The target was a DUF1801 domain-containing protein from Bacteroidota, and the sequence used may represent just one of its domains. Its site combined methionine and tyrosine side chains on strands with surrounding loops that carried another tyrosine and several lysines.

Target sequence: MRTSVTSIDQYIAACERGIQPKLRELREIIKKAAPKSTETISYGMPAFREGKVLVYFAACKNHIGLYPTGTGVAAFANELEGFTFTKGSIHLPLDQPLPKKLITQIVKYRAAWEREQQALKTAKKAALKISSKKKLTTKK

Starting design, a 72-residue helical minibinder: GEGERRRRVEEIRRAFDEDVARHPELTDRQQDLADEIDNVLNIAAAVGDVEGMYDTLMPGLMPLLAAWEAAQ

Structure prediction before any mutation:
């Protein structure tokens, strides 16, 4: 892919025409699952972000690659029975309907995971400030 | 060649994982970089030695690895 594209529309338009409807369908599933996300191009492929990346996807030779990061794959390993998947990659066959419910669940999980991680970072920083203050006040 | 590209991804993954293991605690910036590097490496491993995907991913990965080293 000569990846001078700057939008998911441009990316899809540059793909083989036969795959374009399924790529558009995938894009819409993700948009609906994560309505606060922003669309971008990362590493030459479509990406959806809420601060952190939620998911990427790409047109591959014989399939669509869905890349919801390691947490997105690990959380759904049981539901992914019957799909080809690895640590950060799910293979969506072109000759099968997109698994809309599963993709929706994965994307919603990713968004919730990233929000929770941000909240934990905030709480950890607050706790470290309290702990540091206690150490200073108890030392003689 | 294809075998060379796969070997390169595996070498990068090994070195990166060892470097992360040497750090018992990461700053937020280090953690964000590590997460993104992990994502790109997982994709690169999954697409194997497919020339088009490798040529798109690797130019994006190199600056991340450089930023990771600078953040050490």
């Amino acid at each position: 892919m000569r990846t001078s594209v700057t939008s998911i529309d441009q990316y899809i338009a540059a793909c083989e025409r036969g795959i374009q409807p399924k790529l558009r369908e995938l894009r819409e599933i993700i948009k609906k699952a994560a309505p606060k996300s922003t669309e971008t191009i990362s590493y030459g492929m479509p990406a959806f972000r809420e601060g952190k990346v939620l998911v990427y996807f790409a047109a591959c030779k014989n399939h669509i690659g869905l890349y919801p990061t390691g947490t997105g794959v690990a959380a759904f390993a049981n539901e992914l029975e019957g799909f080809t998947f690895t640590k950060g990659s799910i293979h969506l066959p072109l000759d099968q309907p997109l698994p809309k419910k599963l993709i929706t669940q994965i994307v919603k999980y990713r968004a919730a995971w990233e929000r929770e991680q941000q909240a934990l970072k905030t709480a950890k920083k607050a706790a470290l400030k309290i702990s540091s203050k206690k150490k200073l006040t108890t030392k003689k | 060649g294809e075998g060379e590209r796969r070997r390169r991804v595996e070498e990068i993954r090994r070195a990166f994982d060892e470097d992360v293991a040497r750090h018992p605690e990461l700053t937020d910036r280090q953690q964000d970089l590590a997460d993104e590097i992990d994502n790109v490496l997982n994709i690169a491993a999954a697409v194997g030695d497919v020339e088009g995907m490798y040529d798109t991913l690797m130019p994006g990965l190199m600056p991340l690895l450089a930023a990771w080293e600078a953040a050490q």

All structures and binding effects described here were computed, and experiments would be needed to confirm them.

In the starting model, binder helix 2 set Ile43 against target Met45, Tyr56 and Tyr67, while its Glu36 hydrogen-bonded to target Tyr43. Binder Asp32 and Asp35 paired with target lysines, and helix 3 added packing, mostly around target Tyr43. Each mutant carried two swaps in the binder and was compared with the parent sequence, meaning the best design up to that point.

The first mutant changed glutamate 36 to arginine and isoleucine 43 to histidine, both in helix 2, and gave a large predicted loss. No reliable bound pose emerged. Reversing the charge beside target Tyr43 and putting a polar ring against the greasy Met45 patch were both plausible causes.

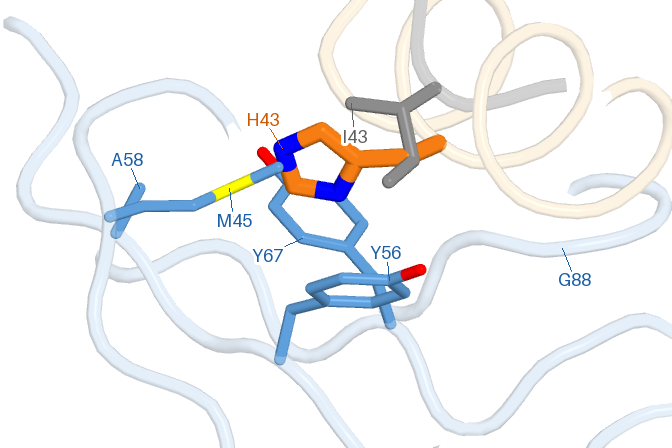
Isoleucine 43 (gray) to histidine (orange), overlaid on the parent pose, with target residues including Met45, Tyr56 and Tyr67 in blue. Each close-up shows one of several predicted models, with close polar atoms joined by dashes; only those that persist from model to model count as bonds in the text.

Swapping glutamate 25 to glutamine and isoleucine 43 to glutamine was predicted to destabilize the complex severely. Again the binder could not be placed with confidence. Its Glu25 had sat in a loop without lasting target contact, so the likelier cause was an amide replacing hydrocarbon against target Met45, Tyr56 and Tyr67.

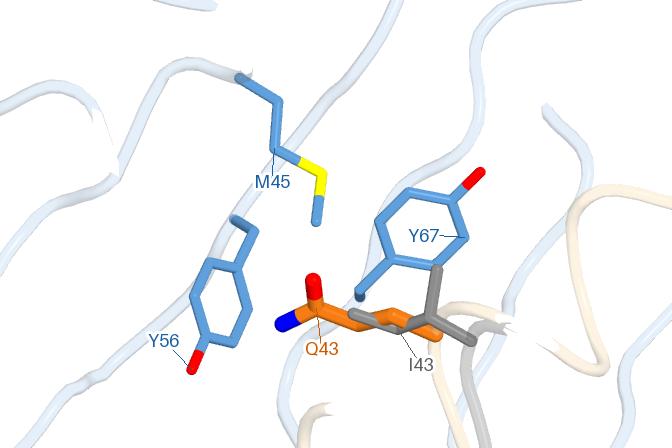
Isoleucine 43 to glutamine, overlaid on the parent pose beside target Met45, Tyr56 and Tyr67.

With glutamate 25 to tyrosine and aspartate 32 to glutamine, the modelled interface deteriorated sharply. Position 25 still had no steady partner. Asp32, on helix 2, had formed salt bridges with target Lys52 and Lys121, which the neutral glutamine only grazed. New contacts elsewhere, including a hydrogen bond from binder Asn39 to target Tyr56, apparently could not replace those charge pairs.

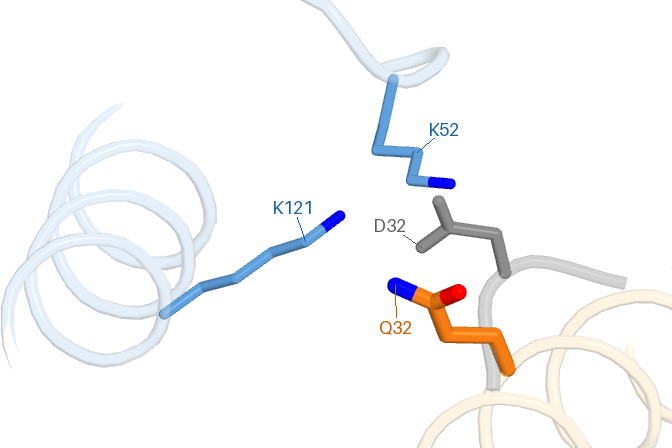
Aspartate 32 to glutamine, with target Lys52 and Lys121.

Glutamate 36 to arginine, together with valine 47 to alanine, was expected to reduce affinity greatly. Arginine hardly met target Tyr43, where glutamate had both packed and hydrogen-bonded, and binder Asp32 lost its bridge to target Lys121. Loop residue Val47 gave up only a faint contact with target Tyr67, so position 36 seemed the bigger contributor.

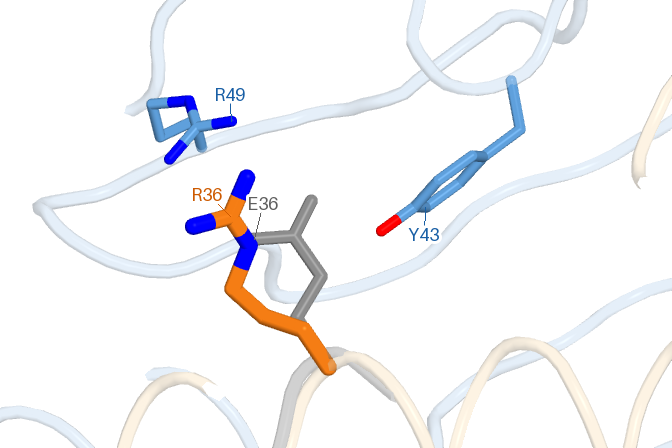
Glutamate 36 to arginine, near target Tyr43 and Arg49.

Changing asparagine 39 to aspartate and valine 50 to aspartate produced a predicted gain. Position 39, in helix 2, stayed against target Thr69. In the binder loop, Asp50 hydrogen-bonded to the backbone of target Lys61, where valine had held no steady contact. Binder Met53 also gained packing against target Met45 and Cys60, and binder Leu57 against Met45. Extra negative charge plausibly suited this lysine-rich surface, though neither swap was tested alone. Both were carried into the parent sequence.

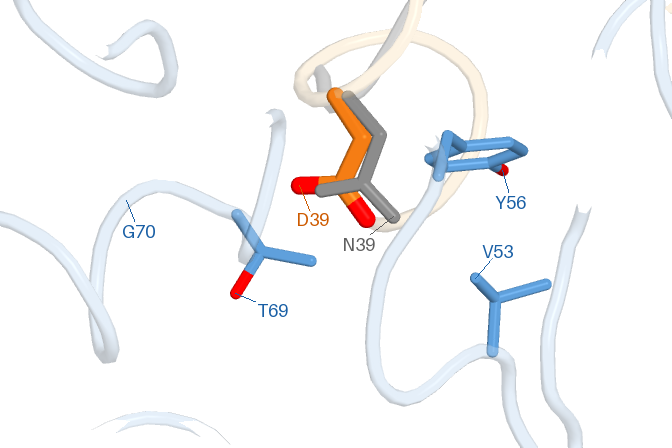
Asparagine 39 to aspartate, with target Tyr56, Thr69 and Gly70.

The next mutant combined aspartate 35 to glutamine with glutamate 36 to tyrosine, and the modelled interface deteriorated. On helix 2, Asp35 had no steady partner in the updated parent sequence, and glutamine found none. Tyr36 hydrogen-bonded to target Arg49 and leaned on Lys52 and Val53, but these contacts seemed a poor exchange for glutamate's hold on target Tyr43.

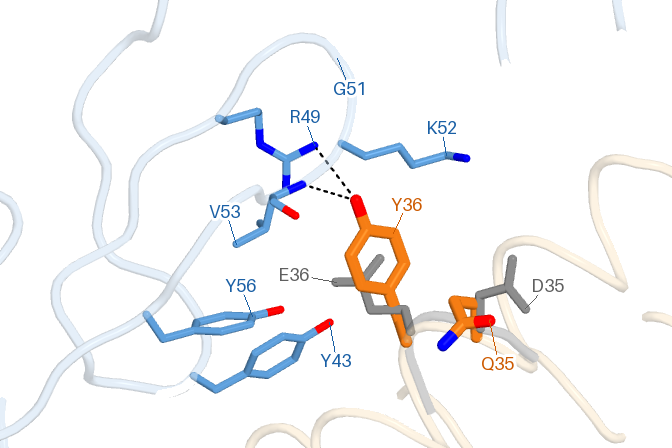
Aspartate 35 to glutamine and glutamate 36 to tyrosine, with target Tyr43, Arg49, Lys52 and Val53.

Aspartate 19 to asparagine and methionine 53 to alanine left predicted affinity essentially unchanged. Position 19, in helix 1, had no steady target contact either way. In helix 3, Met53 had rested on target Met45, Ala58 and Cys60, whereas alanine only brushed Cys60. Binder Asp50 moved against Cys60 and binder Leu57 traded target Met45 for Tyr43, perhaps compensating. The parent sequence was retained.

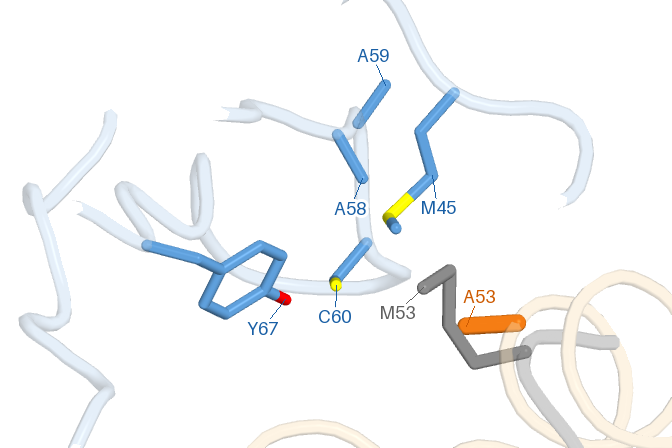
Methionine 53 to alanine, facing target Met45, Ala58 and Cys60.

Swapping aspartate 39 to leucine and threonine 56 to histidine brought a predicted loss. Both side chains actually gained partners: leucine touched target Tyr56 as well as Thr69, and histidine, on helix 3, touched target Tyr43 as well as Gly44. However, binder Ile43 and Asp32 lost packing with target Tyr56 and Lys52, respectively, and the Asp50 hydrogen bond disappeared. The added bulk may have displaced more useful contacts.

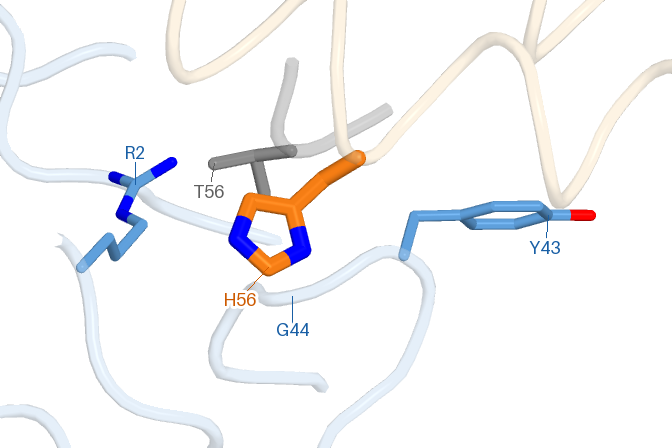
Threonine 56 to histidine, with target Arg2, Tyr43 and Gly44.

The pairing of aspartate 28 to glutamine with isoleucine 43 to valine was predicted to destabilize the complex strongly. No dependable pose remained. Asp28 had only skimmed target Lys125, while Ile43 had fitted against Met45, Tyr56 and Tyr67. That patch may have been sensitive to losing even one carbon, although the removed charge could also have mattered.

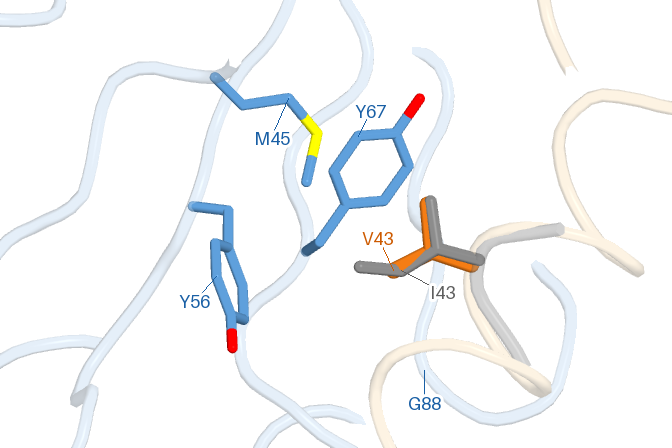
Isoleucine 43 to valine, overlaid on the parent pose beside target Met45, Tyr56 and Tyr67.

After asparagine 42 to glutamate in helix 2 and leucine 57 to lysine in helix 3, the modelled interface deteriorated markedly. The binder shifted, with position 42 leaving target Lys87 for Thr69 and a hydrogen bond to the Gly70 backbone. Lysine abandoned leucine's contact with target Met45, probably an unsuitable neighbour for a charge. Binder Asp39 took over the bridge to target Lys52 from Asp32, and binder Glu36 lost its hydrogen bond to target Tyr43.

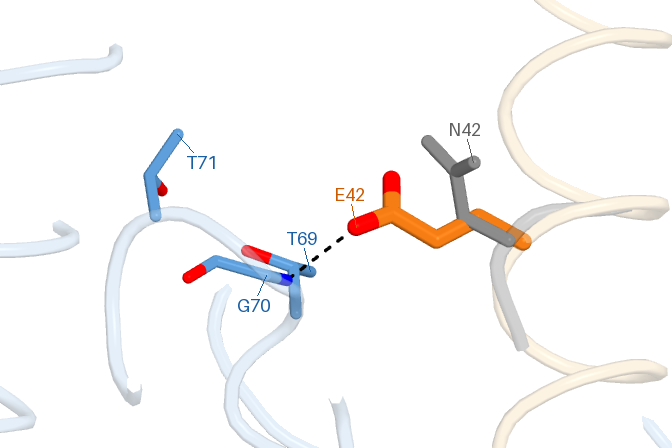
Asparagine 42 to glutamate near target Thr69, Gly70 and Thr71, with the parent binder overlaid on the mutant pose.

Glutamate 36 to lysine plus aspartate 38 to glutamate gave a large predicted loss. Either acid at position 38, in helix 2, formed a salt bridge with target Lys87, which pointed toward the other swap. Lys36 scarcely reached target Tyr43, and binder Asp32 lost both its packing with target Lys52 and its bridge to Lys121. A positive charge seemed ill suited to this basic region.

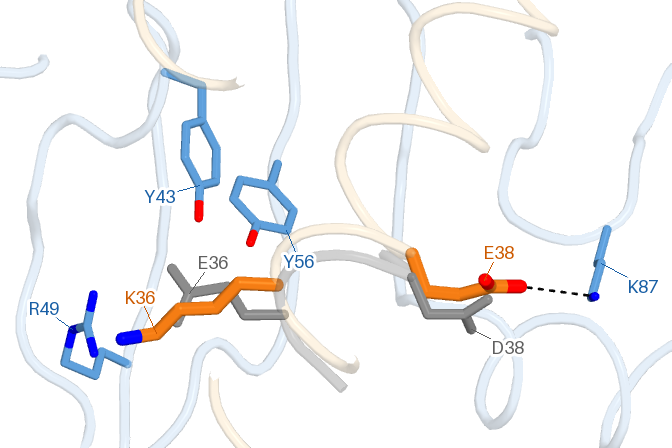
Glutamate 36 to lysine and aspartate 38 to glutamate, with target Tyr43, Arg49 and Lys87.

Aspartate 35 to glutamate, together with proline 59 to alanine, was expected to enhance affinity. The longer acid formed a salt bridge with target Lys52, which aspartate had not maintained in the parent sequence. Position 59 had no steady target contact, but removing proline may have made helix 3 more regular. Binder Asn42 gained target Gly88, and binder Thr56 moved from target Gly44 to Tyr43. In exchange, the binder lost the Asp50 hydrogen bond, its Arg13 approached the like-charged target Lys87, and its Glu36 kept only the hydrogen bond to Tyr43. Both swaps entered the parent sequence, their separate contributions unresolved.

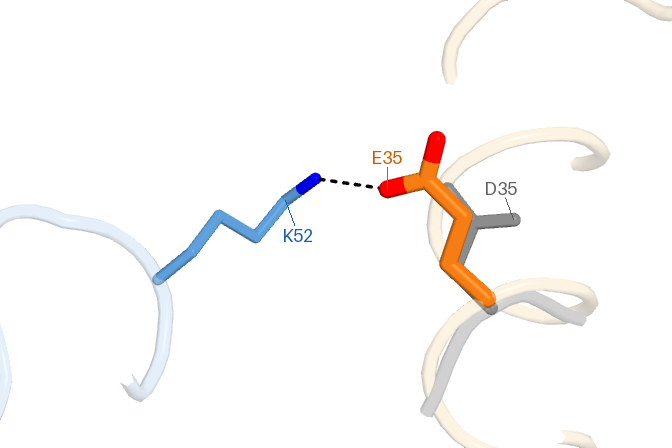
Aspartate 35 to glutamate, beside target Lys52.

With aspartate 39 to glutamate and leucine 64 to arginine, the modelled interface deteriorated. Position 39 remained against target Thr69. Arg64, on helix 3, packed and hydrogen-bonded with target Tyr43, which leucine had merely grazed, but binder Glu36 lost its own bond to that tyrosine. Arginine may have displaced the more favorable partner.

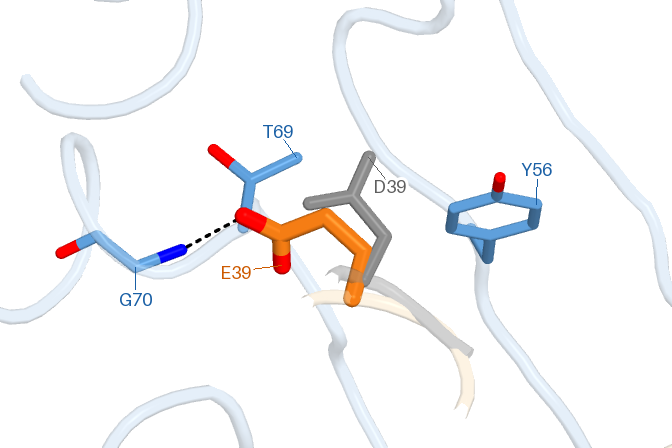
Aspartate 39 to glutamate, with target Tyr56, Thr69 and Gly70.

Changing asparagine 42 to lysine and methionine 53 to valine was predicted to destabilize the complex. Lys42 kept target Lys87 and Gly88 and added Gly70, but binder Asp38 lost its bridge to Lys87, possibly through competition between the lysines. Valine gave up target Met45 and Ala58, and binder Ile43 also lost Met45. The earlier tolerance of alanine at 53 cast suspicion on the lysine, though a branched valine could also have strained the helix.

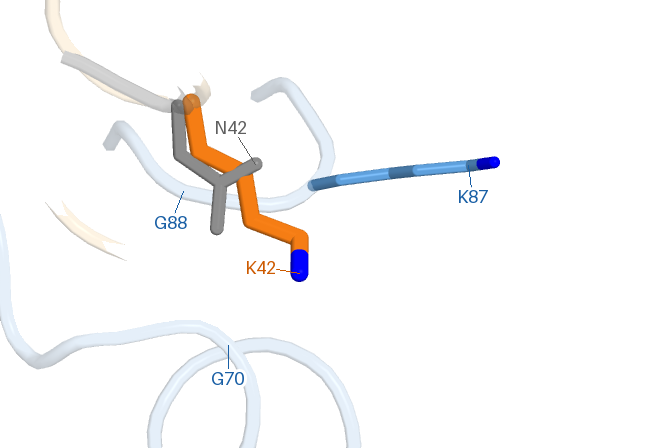
Asparagine 42 to lysine, with target Gly70, Lys87 and Gly88.

The mutant carrying isoleucine 43 to asparagine and valine 47 to isoleucine showed a large predicted loss, and its placement was uncertain. Val47 had been peripheral, just reaching target Tyr67. The simplest inference was that a small polar residue at 43 could not cover the target's hydrophobic patch.

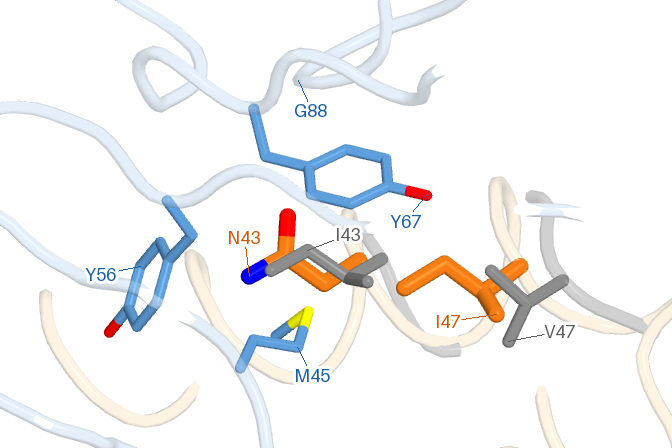
Isoleucine 43 to asparagine and valine 47 to isoleucine, overlaid on the parent pose beside target Met45, Tyr56 and Tyr67.

Aspartate 32 to glutamate and glutamate 36 to arginine were together expected to reduce affinity. Despite keeping its charge, Glu32 held neither target Lys52 nor Lys121, and Arg36 again made only glancing contact with target Tyr43. Side-chain length may have mattered at 32, but an earlier Arg36 mutant had lost the Lys121 bridge even with aspartate present.

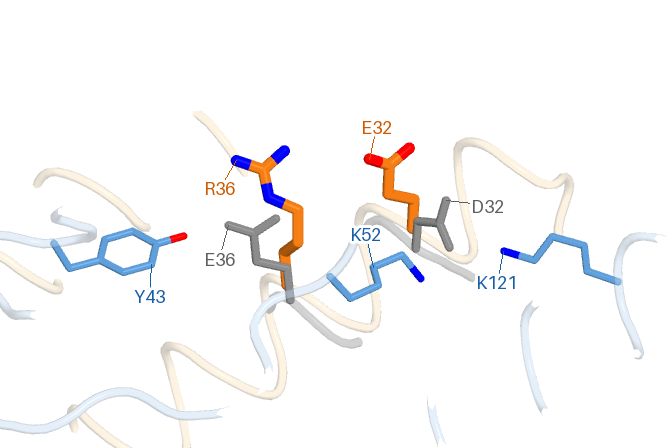
Aspartate 32 to glutamate and glutamate 36 to arginine, with target Tyr43, Lys52 and Lys121.

When the swaps were aspartate 32 to leucine and glutamate 36 to valine, the modelled interface deteriorated drastically, leaving no trustworthy pose. Hydrocarbon side chains could supply neither the salt bridges to the target lysines nor the hydrogen bond to target Tyr43, which probably accounted for the result.

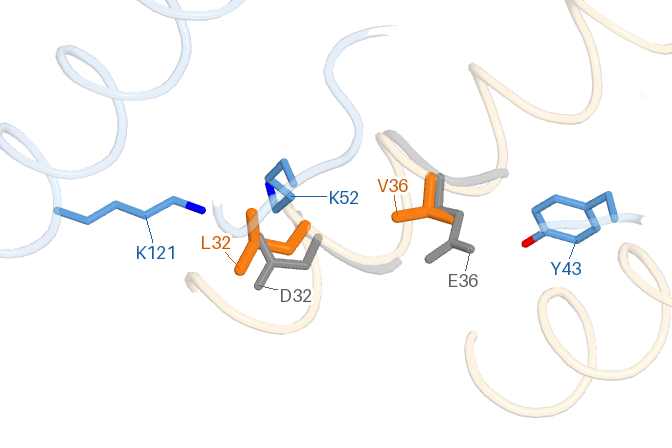
Aspartate 32 to leucine and glutamate 36 to valine, overlaid on the parent pose beside target Tyr43, Lys52 and Lys121.

Glutamate 36 to valine with valine 40 to tyrosine was expected to reduce affinity steeply. Both helix 2 positions had contacted target Tyr43. A missing hydrogen bond and crowding by the new ring were possible explanations, but the pose was too uncertain to distinguish them.

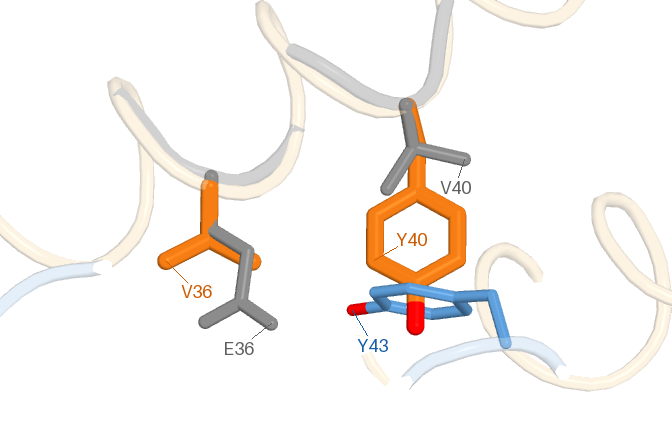
Glutamate 36 to valine and valine 40 to tyrosine, overlaid on the parent pose beside target Tyr43.

The best design overall carried aspartate 35 to glutamate, asparagine 39 to aspartate, valine 50 to aspartate and proline 59 to alanine. It showed a large predicted gain over the start, with a confidently modelled interface.

Final sequence: GEGERRRRVEEIRRAFDEDVARHPELTDRQQDLAEEIDDVLNIAAAVGDDEGMYDTLMAGLMPLLAAWEAAQ

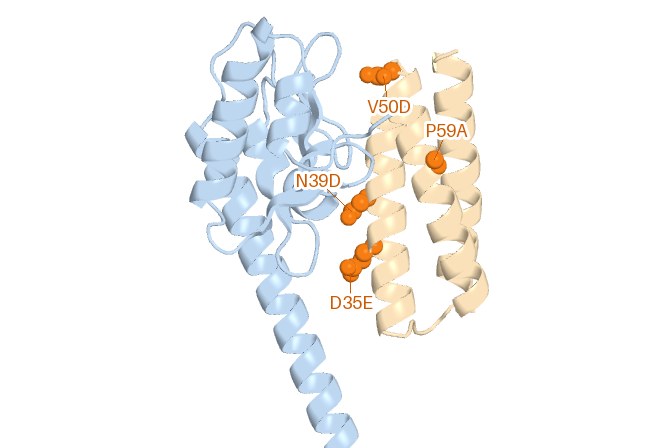
The final complex, with the target pale blue, the binder pale orange and side chains differing from the start as orange spheres.

For this target, the predictions favored an acidic helix with a closely fitted hydrophobic anchor. Binder Ile43 provided that anchor against target Met45, Tyr56 and Tyr67, and every mutant replacing it, even with valine, lacked a reliable pose. Glutamate was preferred at binder position 36 for its hydrogen bond to target Tyr43, with binder Val40, Thr56 and Leu57 packed around the same ring. The target lysines were best met by acids: Asp32 for Lys52 and Lys121, Glu35 for Lys52, and Asp38 for Lys87. Aspartates at binder positions 39 and 50 and alanine at 59 accompanied predicted gains, while Met53 appeared replaceable by alanine.

Because swaps came in pairs, these preferences remained inferences. The predictions argued against polar or smaller residues at binder position 43, neutral residues at 32, positive or hydrophobic residues at 36, and lysine at 42 or 57. They also disfavored larger side chains that added contacts at the expense of the existing salt bridges or the hydrogen bond to target Tyr43.